Editing a minibinder against a Capnocytophaga TIR domain protein

The target is a TIR domain-containing protein from Capnocytophaga, possibly just one domain of it. The site spans a helix near the start of the chain, a later helix and the neighboring loops.

Target sequence: MKRKVFYSFHFDNDNWRAGQVRNMGVVEGNQPVSGNKWEEVKQSETSIKKWIDDNLKDKSCLIVLIGEKTSERKWVKYEIERAWELGKAVCGIYIDRLENSSGEQSLKGKNPLPSYMPIFETKYRSSKYAYNDIKNNITNLVEKAIQVRKIYR

Starting binder, 63 residues: MDMTAEELAKYLFEKAKEELPGLSSSERRAFNREVGRILSENQEAFEIFMNKYGPEYWEKVYS

Predicted starting complex, target first:
């Protein structure tokens, strides 16, 4: 049975990369892509927090997709902290080696996670090999994150 | 000549099924970049494409 995950990412820069990870089909990542646009929409903070909470409730893990500007997202810190408060596993994946819709890789972004939360960084610079490396490792990353969550109960 | 987002998403996936098997790895990535360019201009088509065709499509691109 696949783990249910919530993907957090910078929509404008990384939606194509996030789509690739979501569609690897290895974990059950069902969160709406548009929900990661909070920095671009004018809604109350209460409404945004409720949406985040509602979408985290049935998930086992938050996966932060770390692109060039992910750590600059206003809501990324809330998502990380709230997932942890709700007892969810949290981990990160560097996605700078995946191509955007224009075929471009990006610069490596800053990791917004606390040091005790696990991350995966592909060893490959090639977008094809990076894609397959992430696909082959995402389940193990999520299970490691679940083990870490249990330690910090 | 105007396609709906659903028609565009389907059209792109059917073209991929037709063309990707005969392409080299680098040619498949070039094909994928053109698909990405087209979908970058139509958010609704992007969402439909990724939700309906994504797993099958990405396996063909990077297989």
């Amino acid at each position: 049975m696949k783990r249910k995950v919530f993907y957090s990412f910078h929509f404008d820069n990384d939606n194509w990369r996030a789509g690739q990870v979501r569609n690897m089909g290895v974990v059950e990542g069902n969160q709406p892509v548009s929900g990661n646009k909070w920095e671009e929409v004018k809604q109350s903070e209460t409404s945004i927090k409720k949406w985040i909470d509602d979408n985290l409730k049935d998930k086992s893990c938050l996966i932060v997709l770390i692109g060039e500007k992910t750590s600059e997202r206003k809501w990324v810190k809330y998502e990380i902290e709230r997932a942890w408060e709700l007892g969810k596993a949290v981990c990160g994946i560097y996605i700078d080696r995946l191509e955007n819709s224009s075929g471009e890789q990006s610069l490596k972004g800053k990791n917004p996670l606390p040091s005790y939360m696990p991350i995966f960084e592909t060893k490959y610079r090639s977008s094809k090999y990076a894609y397959n490396d992430i696909k082959n490792n995402i389940t193990n990353l999520v299970e490691k994150a679940i083990q870490v969550r249990k330690i910090y109960r | 000549m105007d396609m709906t987002a659903e028609e565009l998403a389907k059209y792109l996936f059917e073209k991929a099924k037709e063309e990707l098997p005969g392409l080299s790895s680098s040619e498949r990535r070039a094909f994928n970049r053109e698909v990405g360019r087209i979908l970058s201009e139509n958010q609704e088509a992007f969402e439909i494409f990724m939700n309906k065709y994504g797993p099958e499509y990405w396996e063909k691109v990077y297989s």

Every structure and change in binding described here is predicted, not measured. Edits are always to the binder, and each design is built on the running best.

1. S25→E + R33→K. In the binder's second helix, S25 has no stable contact, while R33 rests against target S102 and G103. With these edits, the starting design is predicted to be outperformed as a binder. K33 keeps the loop contacts and E25 grazes target K128, so charge attraction may help, though neither edit is tested alone. Both carry forward.

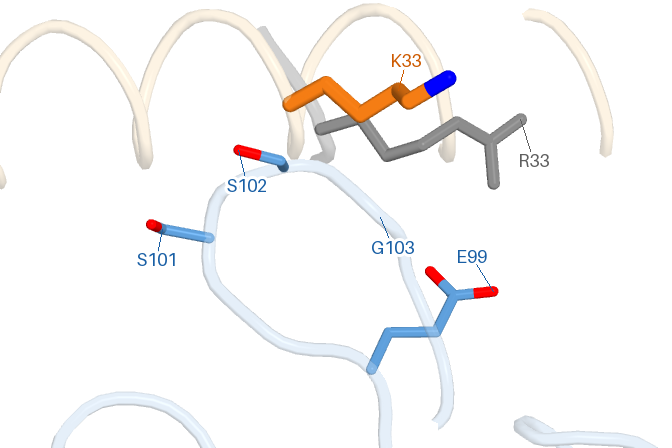
R33→K beside target S101, S102 and G103, with the old side chain gray, the new one orange and target residues blue. Only one of the repeated predictions is pictured each time, with dashes for its possible hydrogen bonds; only those that persist from model to model count as bonds in the text.

2. E47→P + E59→A. These third-helix glutamates form salt bridges with target R22 and K135, respectively. If the edits are made, the binder is expected to bind worse. The model cannot place it reliably, but losing the charge pairs and putting proline inside a helix are plausible costs.

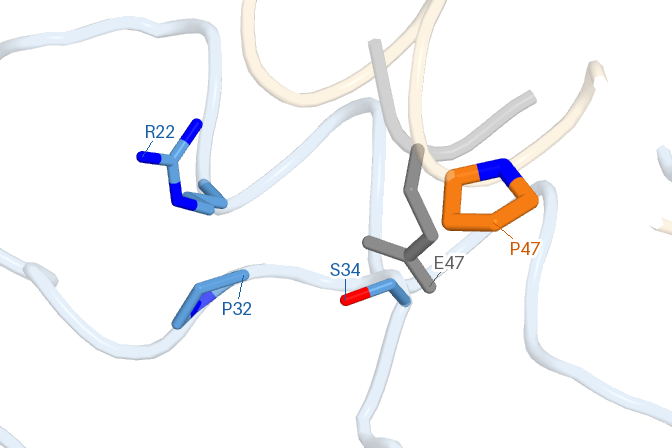
E47→P near target R22, P32 and S34.

3. N32→H + F46→L + E47→Q. N32 brushes target W16, F46 lies against target N15 and W16, and E47 pairs with target R22. The predicted result is a large setback. No trustworthy arrangement emerges, so one can only suspect the loss of the aromatic ring or the negative charge.

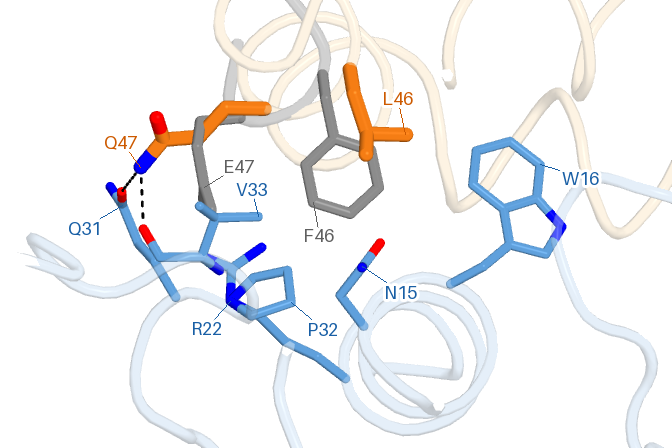
F46→L + E47→Q near target N15, W16 and R22.

4. E47→K + M50→R + Y62→F. E47 pairs with target R22. M50 covers target W16 and G19, with a backbone hydrogen bond to N23, and Y62 meets target S127, K128 and Y131. The running best is predicted to remain the better binder by far. The docking is again uncertain, though new positive charges near target R22 could be repelled.

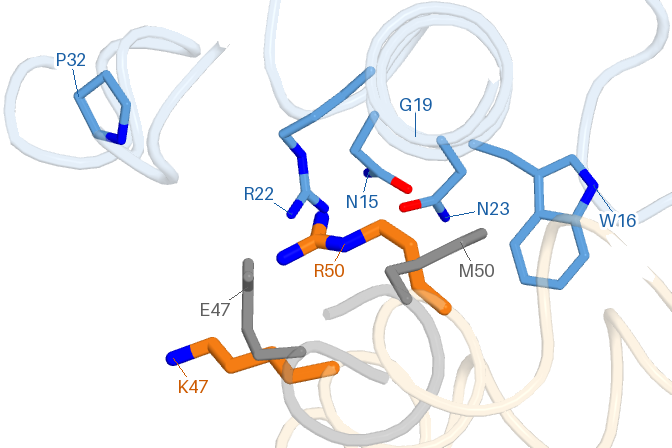
M50→R + E47→K near target W16, G19, R22 and N23.

5. F46→Y + P55→Q + W58→F. Along the third helix, F46 contacts target N15 and W16, P55 touches target N23, and W58 sits against target W16, Q20 and Y131. The edited binder is predicted to bind far better. Y46 adds hydrogen bonding to target N15, Q55 makes a backbone hydrogen bond with target N23, and the smaller F58 keeps the tryptophan's partners. Binder Y62 also gains a hydrogen bond to target Q20. Adding polar bonds while preserving aromatic packing probably explains the gain, but credit belongs to the set, which carries forward.

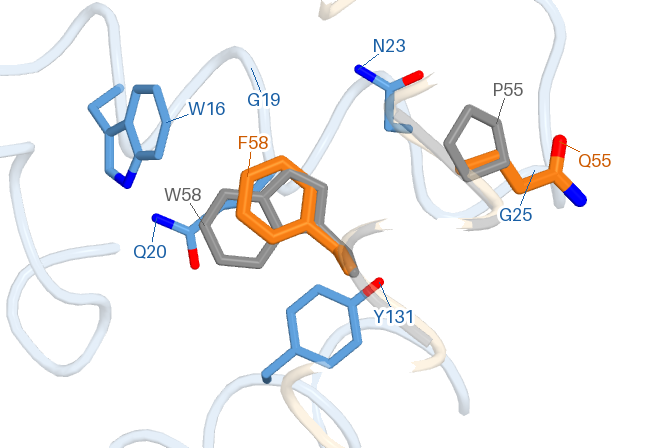
W58→F + P55→Q beside target W16, Q20, N23 and Y131.

6. N32→W + Y46→K + Y62→M. N32 skims target W16 and E99. Y46 hydrogen-bonds to target N15 and leans on W16, while Y62 engages target Q20, K128, Y131 and N132. In the model, this is a large setback. W32 bonds to target E99, but K46 loses the bond to the N15 backbone, and M62 drops those to Q20 and N132. Flexible chains may be poor substitutes for these rings.

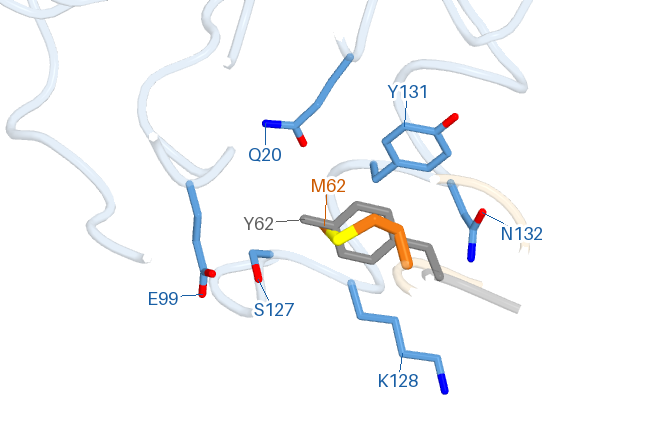
Y62→M near target Q20, K128, Y131 and N132.

7. E25→R + E47→D. E25 lightly touches target K128, and E47 now only grazes target S34. The new design is predicted to roughly match the running best. R25 hydrogen-bonds to target S126, and D47 has no lasting partner. Both positions seem tolerant at this stage, but the edits are not kept.

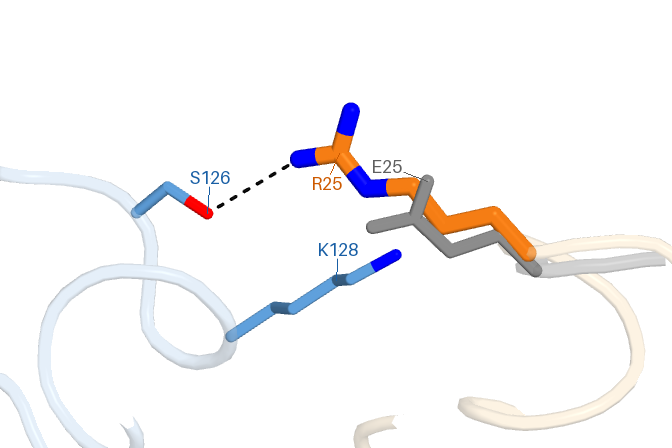
E25→R near target S126 and K128.

8. R37→Y + Y46→H + Y62→N. Binder R37 just reaches target S101. Y46 contacts target N15 and W16, and Y62 spans target Q20, K128, Y131 and N132. With these edits, computed binding is worse. Y37 makes a backbone hydrogen bond with target S101, but H46 loses N15, and N62 loses Q20 and K128. The shorter side chains probably lack tyrosine's reach.

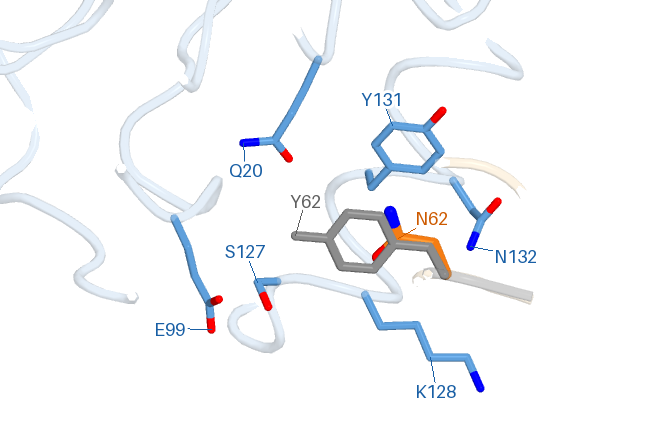
Y62→N near target Q20, K128 and Y131.

9. F58→M + Y62→F. F58 nestles against target W16, Q20 and Y131, and Y62 hydrogen-bonds to target Q20 and N132. The prediction is an essentially neutral change. M58 gives up W16 and F62 loses those bonds, though both still touch Y131. New hydrogen bonds from binder Q43 to target N15 and binder Y46 to target G19 may compensate. The running best stays.

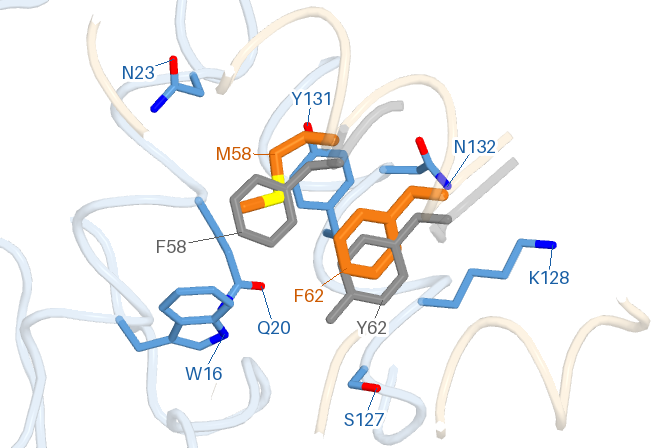
Y62→F + F58→M near target W16, Q20, K128 and Y131.

10. N32→Q. This second-helix asparagine makes only glancing contact with target W16 and E99. The edited design is predicted to outperform the running best. Q32 lies against target W16 and S101 and hydrogen-bonds to the backbone of N100 and S101. One extra methylene apparently brings the amide within reach of that loop. Binder R28 also gains a salt bridge to target E99, although L39 and Y46 slip off target W16. This lone edit earns the credit and is kept.

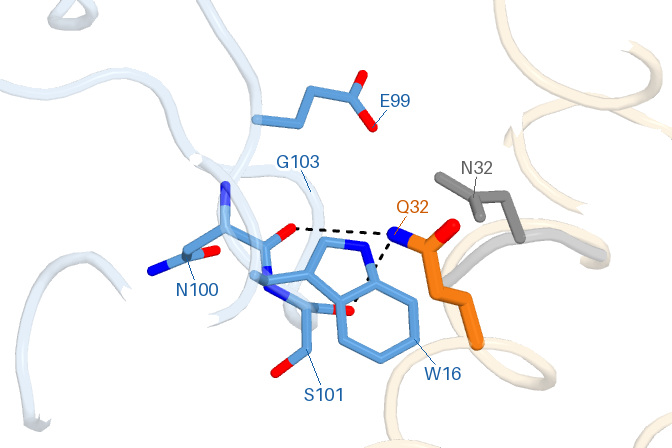
N32→Q beside target W16, N100 and S101.

11. R28→E + Y62→F. R28 pairs with target E99, while Y62 now hydrogen-bonds to E99 and contacts target Q20, Y131 and N132. These edits are expected to weaken binding. E28 finds no partner, F62 loses E99 and Q20, and binder Q32 leaves target W16. Since F62 was tolerated in design 9, a negative charge near target E99 is a suspect, although the hydroxyl may matter more now.

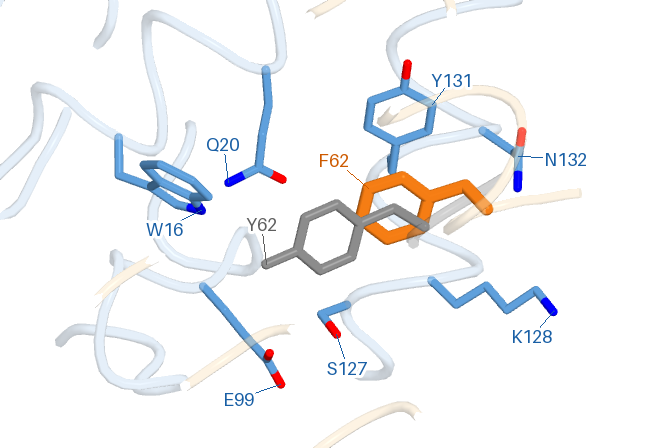
Y62→F near target Q20, E99, K128 and Y131.

12. E41→K + Q43→E + E47→A. E41 has no stable contact. Q43 brushes target F11, S34 and K37, and E47 brushes target V33 and S34. The computed outcome is a setback. E43 forms a salt bridge with target K37, A47 meets target V33, and K41 stays unengaged. Binder R28 loses target E99, but the contacts do not clearly explain the decline.

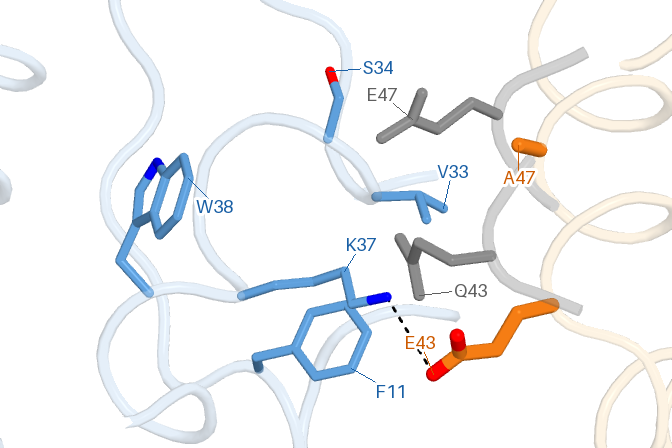
Q43→E + E47→A near target V33, S34 and K37.

13. Y46→F + Q55→S + F58→W. Y46 touches target F11, N15 and V33, bonding to the N15 backbone. Q55 contacts target N23, and F58 meets target W16, G19, Q20 and N23. The running best is predicted to stay far ahead. F46 loses the hydrogen bond, S55 bonds to N23 but no longer nestles against it, and W58 trades G19 and N23 for Y131. This largely reverses design 5, supporting that trio without singling out a member.

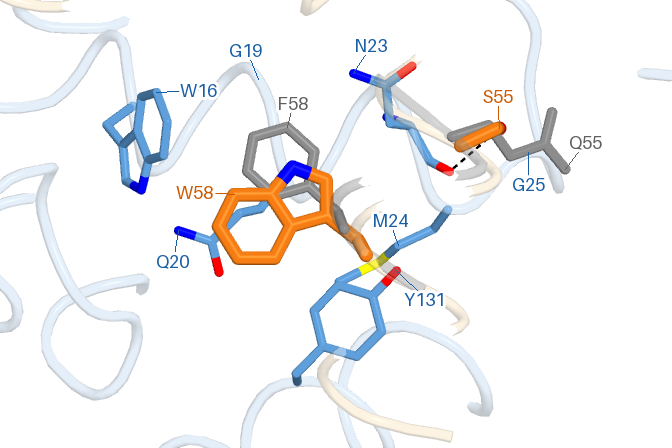
F58→W + Q55→S near target W16, Q20, N23 and Y131.

14. M1→S + R28→K + Q43→E. M1 makes no lasting contact, R28 pairs with target E99, and Q43 skims target F11, S34 and K37. The edited binder is predicted to bind better. S1 and K28 have no stable partners, so the E99 bridge appears dispensable. E43 pairs with target K37, while binder L39 and Y46 engage target W16. The new bridge may help, but it also appeared in design 12, so it guarantees nothing. All three edits carry forward.

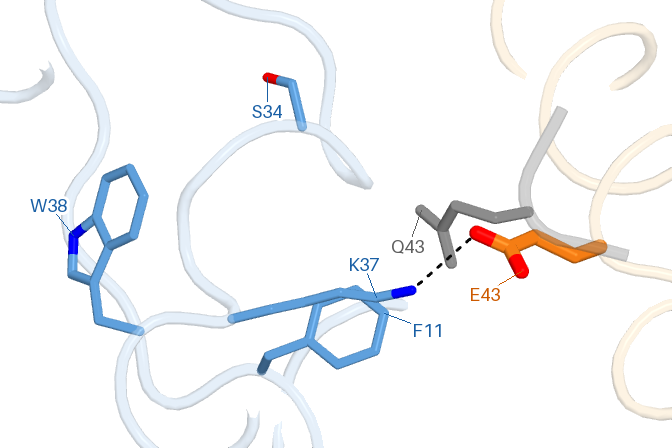
Q43→E beside target F11, S34 and K37.

15. L39→I + E43→K + Y62→H. L39 rests on target W16, E43 pairs with target K37, and Y62 engages target Q20, K128, Y131 and N132. The model indicates a setback. I39 keeps its contact, but K43 puts a positive charge beside target K37, and H62 loses the Q20 hydrogen bond. Repulsion is a likely contributor.

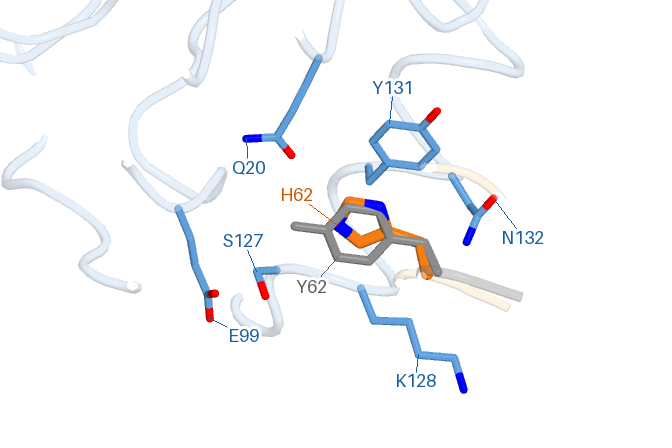
Y62→H near target Q20, K128, Y131 and N132.

16. M50→F + N51→F. M50 contacts target W16, G19 and N23, and N51 lies against target Q31. The running best is predicted to remain much the better binder. F50 keeps the same partners, F51 has none, and binder F58 loses target N23. These modest changes leave the size of the drop unexplained, though rigid rings may fit poorly here.

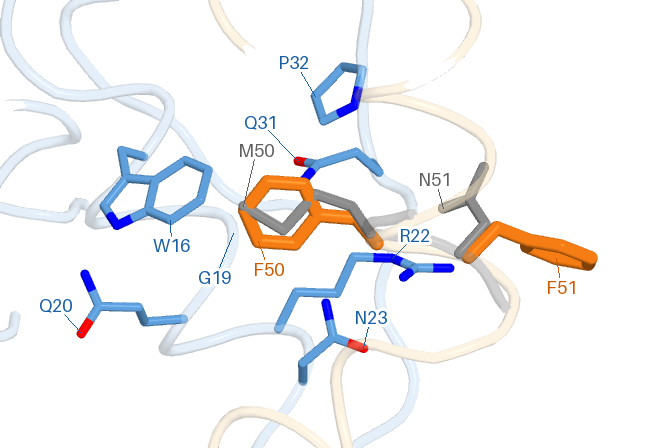
M50→F + N51→F near target W16, G19, N23 and Q31.

The overall best is design 14, which is predicted to bind far better than the start, with a confidently modelled interface. It carries M1→S + S25→E + R28→K + N32→Q + R33→K + Q43→E + F46→Y + P55→Q + W58→F.

Final sequence: SDMTAEELAKYLFEKAKEELPGLSESEKRAFQKEVGRILSENEEAYEIFMNKYGQEYFEKVYS

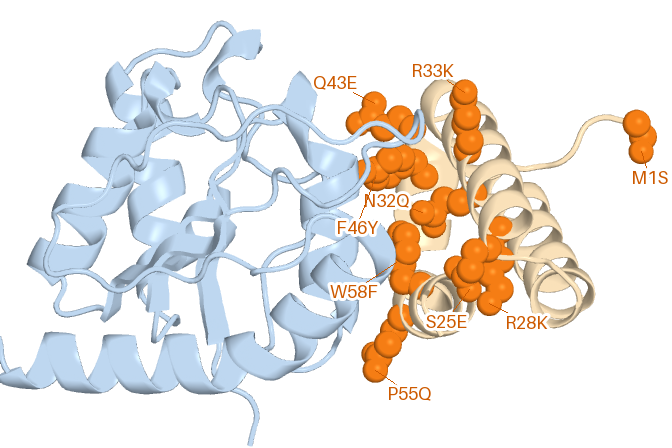
The final complex, with the target pale blue, the binder pale orange and side chains that differ from the start as orange spheres.

The predictions favor a binder that surrounds target W16 and follows its helix from N15 to N23. On the binder's third helix, that means tyrosine at 46 for packing and hydrogen bonding, flexible methionine at 50, glutamine at 55 beside target N23, and phenylalanine at 58. Tyrosine at 62 links target Q20 to K128 and Y131. From the second helix, L39 and Q32 complete the cover over target W16, with N32→Q the only gain traced to a single edit. At the edges, glutamates at binder 43 and 25 pair with target K37 and K128, though position 25 appears tolerant.

The predictions argue against replacing tyrosine at binder 46, nonaromatic or smaller polar residues at 62, proline at 47, bulky rings at 50 and 51, and like charges facing target R22, K37 or E99. These warnings come from combined edits, so each applies less certainly to any one position.